User: A lysine sits on a strand of this bacterial phosphoesterase, between hydrophobic side chains and near acidic ones. How does a nanobody fit against it?

Target sequence: MRIGVISDTHLPGYSNRLKKIVERYFSDVDLILHAGDLVDLGVLEVFGERPVKAVCGNMDPLSVRRVLPDRLILEIKGFRLGIMHGWGSGANLEEKLYSVLGPVDCLIYGHTHFPVNRKKEGVLFFNPGSALEKRYAPVNTVGILEIGEAITGNILKIEIEKEP

Starting nanobody: QVQLQESGGGSVQPGGSLTLSCAASGYAFKYLAMGWFRQAPGKENEGVAAINSSGGRTTYADSVKGRFTISRDNAKDTVYLRMNSLKPEDTAIYYCASALTANLRRELYDYWGQGTQVTVSS

Reply: All structures and binding effects here are computed, with no experimental measurement behind them. Numbering is sequential along each chain, without an antibody scheme.

The lysine, K53, forms a salt bridge with the nanobody's D110. Also in CDR3, L100 lies against the target's L44, K53, A54 and L68, and L108 against P51 and K53. CDR1 meets the target's helices, and R57 in CDR2 pairs with the target's E49.

User: What does T101M + D110N do in CDR3?

Reply: This variant is predicted to bind worse, so the starting design stays. T101 rested on the target's V52, and D110 paired with K53. Methionine is longer and asparagine uncharged, but without a reliable pose neither can be singled out.

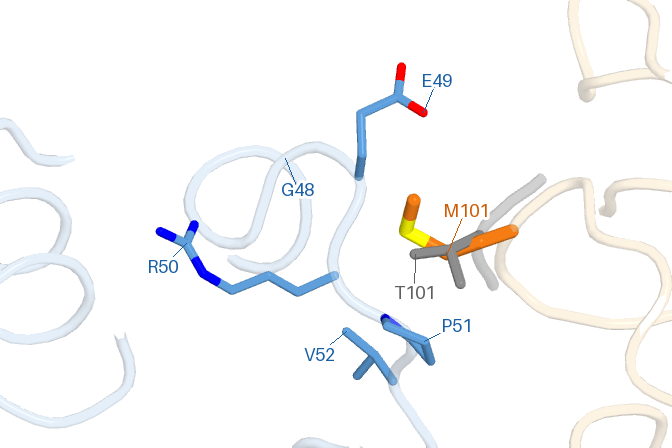
T101M near the target's G48 to V52, with the old side chain gray, the new one orange and target residues blue. The close-ups each come from a single predicted structure, whose polar contacts are dashed; the text counts only contacts that most of the models share.

User: And L32W in CDR1?

Reply: It is predicted to diminish binding and is dropped. Leucine only grazed the target's V67. The tryptophan variant has no dependable pose, so contacts cannot say why.

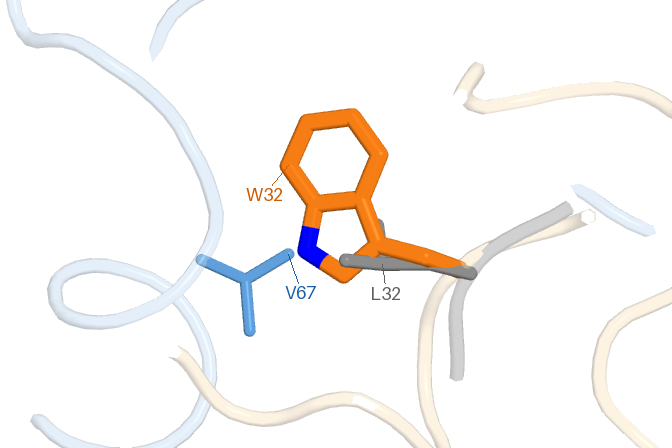
L32W beside the target's V67.

User: What about Y27S + L108Y?

Reply: The pair is predicted to bind far better and becomes the best design so far. In CDR1, serine gives up tyrosine's packing against the target's S63 and R66, just brushing R66. Y108 lies over the target's L31 and P51, a surface that plausibly suits a flat ring.

The pose also shifts. The nanobody's N52 hydrogen-bonds to the target's E45, while R57 moves its salt bridge from E49 to E45 and meets G48. Either mutation could be responsible.

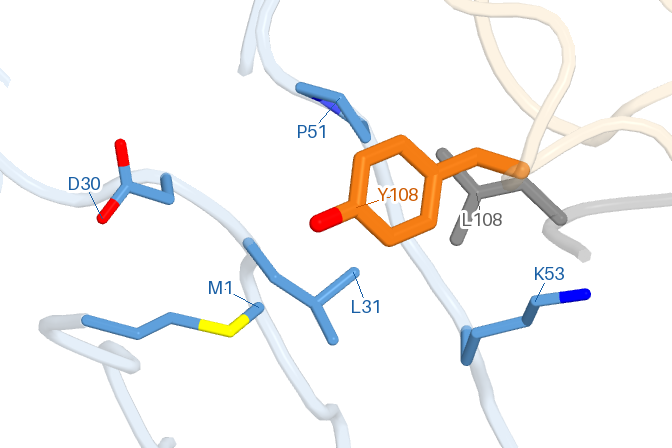
L108Y among the target's M1, D30, L31, P51 and K53.

User: What happens with S53F in the nanobody's CDR2?

Reply: Predicted binding is about the same, and serine stays. Phenylalanine turns a faint contact with the target's E45 into packing, but a nonpolar ring probably offers a carboxylate little.

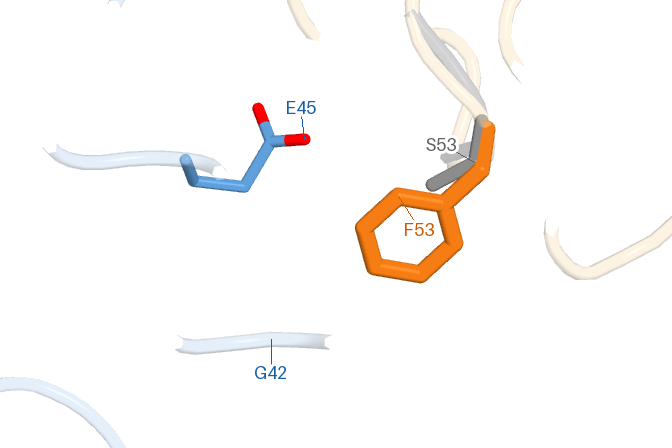
S53F near the target's G42 and E45.

User: And A102I + N103S in CDR3?

Reply: That variant is predicted to bind far worse and is discarded. A102 lightly touched the target's G48 and E49, and N103 its E49 and P51. Branched isoleucine might crowd this loop, but no trustworthy pose emerges to test that.

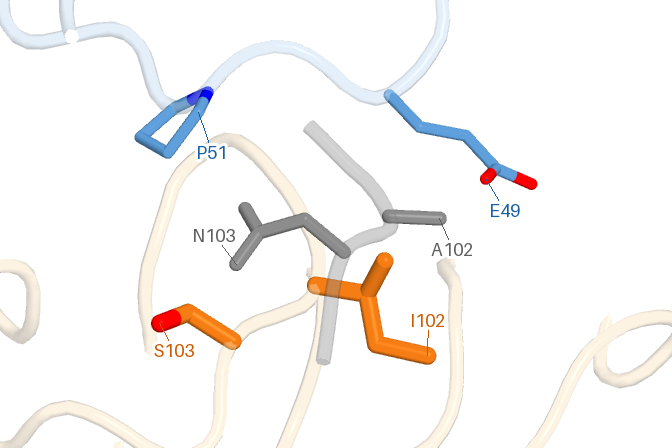
A102I + N103S by the target's E49 and P51.

User: How does D110E compare?

Reply: It leaves predicted binding essentially unchanged, so aspartate remains. The longer glutamate keeps the charge but hardly reaches the target's K53, suggesting that this salt bridge is not essential.

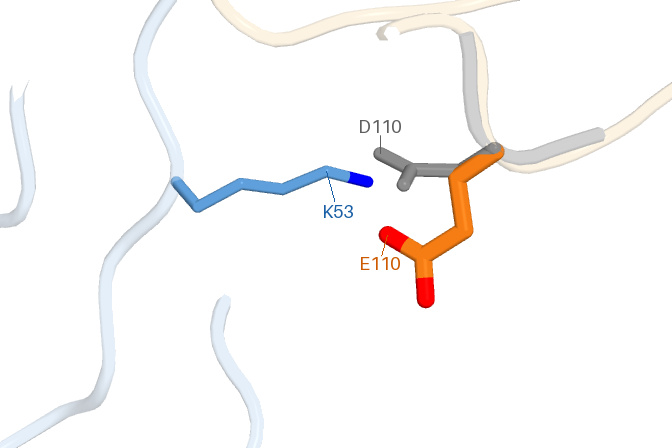
D110E opposite the target's K53.

User: What about S27Q + T59K?

Reply: Together they are predicted to diminish binding, and neither is kept. In CDR2, lysine replaces threonine's hydrogen bond to the target's E49 with a salt bridge. However, Q27 has no lasting target contact, and the nanobody's R57 leaves G48. A new charge pair need not bring a net gain.

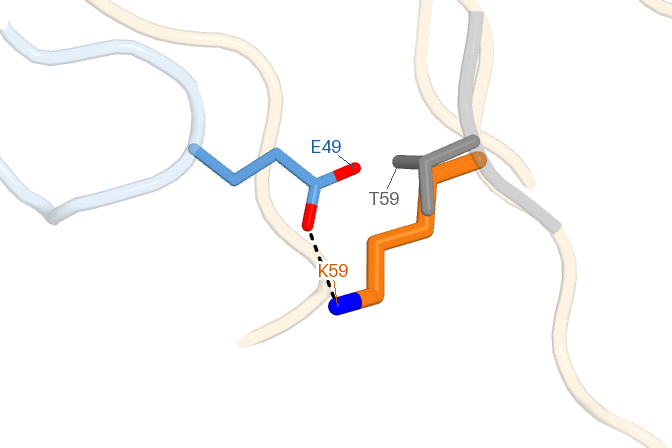
T59K beside the target's E49.

User: And L32W + A102H?

Reply: This combination is predicted to boost binding and is now the best design so far. W32 settles against the target's V67, and H102 against E49, where leucine and alanine made only glancing contact. The nanobody's S53 gains a hydrogen bond to E45, while R57 loses its hold on E45 and G48.

L32W alone was unfavorable in the starting design, so the histidine or the shifted pose may account for the difference.

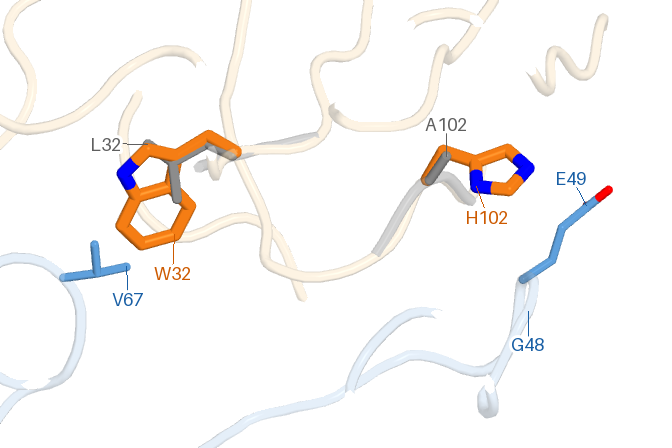
L32W + A102H with the target's G48, E49 and V67.

User: What does N103F do?

Reply: It is predicted to bind better, and this variant becomes the best design so far. Asparagine skimmed the target's E49 and P51, whereas phenylalanine presses against both, probably covering the proline ring and the glutamate's nonpolar stem. The nanobody's R105 regains a hydrogen bond to the backbone of the target's D30, while S53 loses its bond to E45.

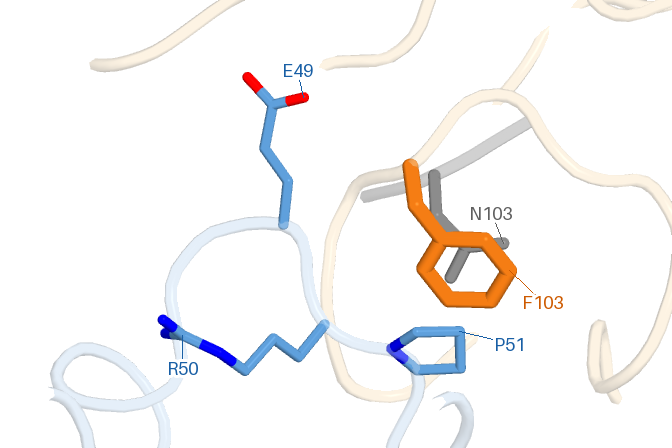
N103F against the target's E49, R50 and P51.

User: How about R105L + D110S?

Reply: The variant is predicted to bind worse and is set aside. Leucine cannot make arginine's hydrogen bond to the target's D30 backbone and only brushes P51. Serine replaces the K53 salt bridge with a hydrogen bond. Since D110E was tolerated, losing arginine may matter more, though the mutations are not separated.

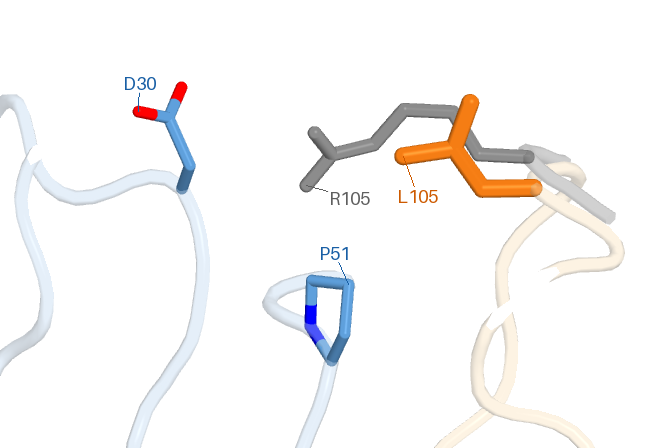
R105L near the target's D30 and P51.

User: And T101R?

Reply: Arginine is predicted to diminish binding sharply, so threonine stays. T101 hydrogen-bonds to the backbone of the target's R50 and rests on V52. The variant has no credible pose, and I infer that a long side chain fits poorly here, consistent with the earlier methionine variant.

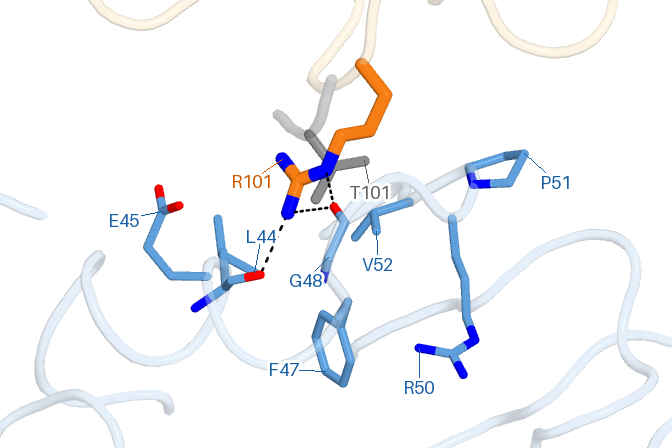
T101R among the target's L44, E45, F47, G48, R50, P51 and V52.

User: What about L100F + Y108W?

Reply: This pair is predicted to bind far worse and is not carried forward. F100 keeps the target's L44 and L68 and reaches V67, but loses V52 and K53. The nanobody's Y31 comes away from V67, while its S53 bonds to E45 again. W108 retains tyrosine's contacts with the target's M1, L31, P51 and K53 and adds I76. The losses point toward F100, without proving it.

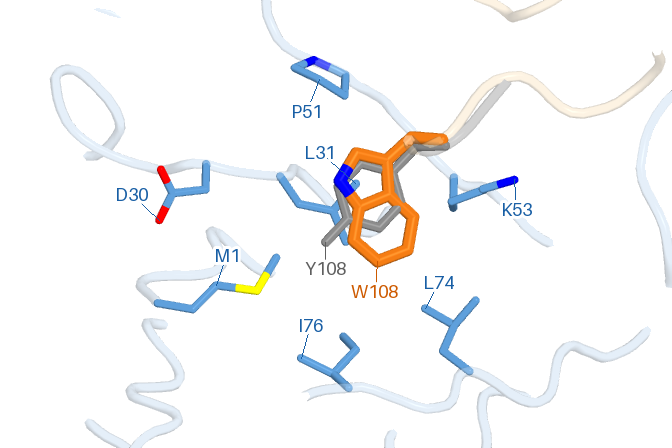
Y108W with the target's M1, L31, P51, K53 and I76.

User: And L100M alone?

Reply: It is predicted to bind worse, so leucine is retained. Methionine still meets the target's L44, V52 and L68 but loses K53. Shape seems to matter here as well as hydrophobicity.

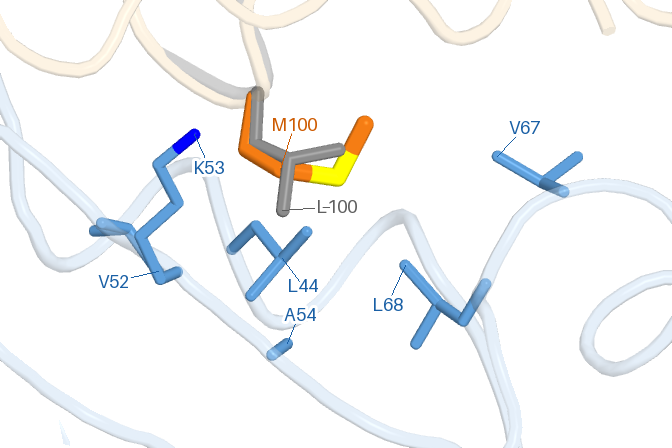
L100M among the target's L44, V52, K53 and L68.

User: What does Y108I do?

Reply: The mutation is predicted to diminish binding greatly, and tyrosine stays. No reliable pose is found. Compact isoleucine probably cannot span the target's M1, L31, P51 and K53 as the ring does.

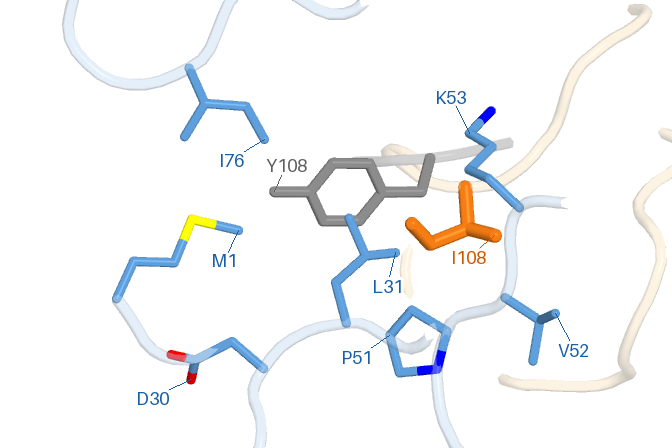
Y108I by the target's M1, L31, P51 and K53.

User: How does L100V + H102V fare?

Reply: It is predicted to bind far worse and is dropped. Valine has less reach than L100 toward the target's L44, V52, K53 and L68, and lacks the ring that H102 lays against E49. The pose is too uncertain to divide the blame.

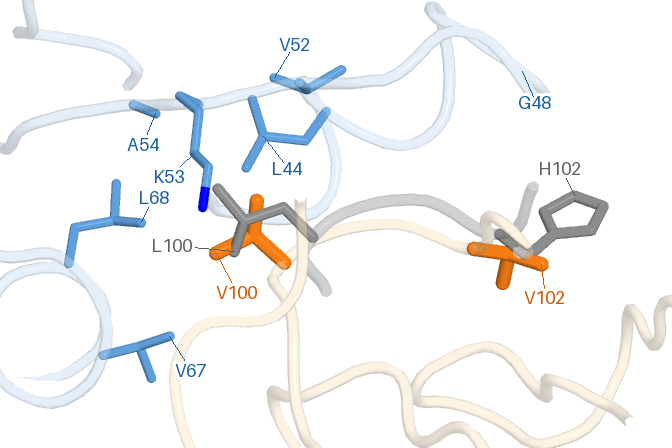
L100V + H102V near the target's L44, G48, V52, K53 and L68.

User: And T59E + F103A?

Reply: These are predicted to diminish binding steeply, and neither is adopted. Glutamate puts a negative charge where T59 met the target's acidic E49, and alanine removes the ring covering E49 and P51. Both are plausible causes, but no dependable pose confirms either.

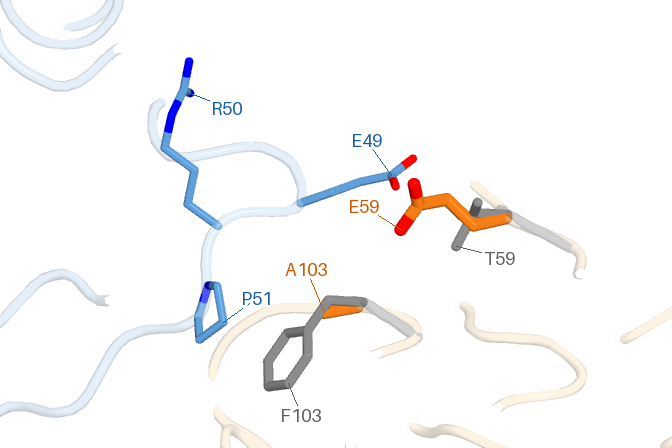
T59E + F103A laid onto the earlier design's pose, near the target's E49, R50 and P51.

User: Which design is best overall, and what does this target want?

Reply: The best carries Y27S + L32W + A102H + N103F + L108Y. It is predicted to bind far better than the start, with a confidently modelled interface.

Final nanobody: QVQLQESGGGSVQPGGSLTLSCAASGSAFKYWAMGWFRQAPGKENEGVAAINSSGGRTTYADSVKGRFTISRDNAKDTVYLRMNSLKPEDTAIYYCASALTHFLRREYYDYWGQGTQVTVSS

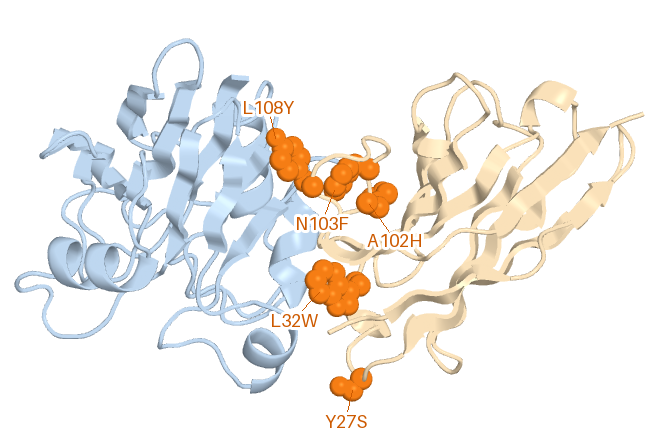
The whole final complex, with the target pale blue, the nanobody pale orange and side chains that differ from the start as orange spheres.

The predictions favor an interface carried by CDR3. They favor leucine at 100 against the target's L44, V52, K53 and L68, and a small threonine at 101 bonded to the R50 backbone. Aromatic rings suit the surface around the target's P51, with F103 also covering E49 and Y108 reaching M1, L31 and K53.

Support comes from the nanobody's H102 and T59 at E49, Y31 and W32 at V67, N52 at E45, R105 at the D30 backbone and an acid at 110 near K53, though their individual contributions are less certain.

The predictions argue against long side chains at 101, replacing L100 and losing the ring at 108. On evidence from paired mutations only, they also disfavor valine or isoleucine at 102, small residues at 103 and an acid at 59, facing the target's E49.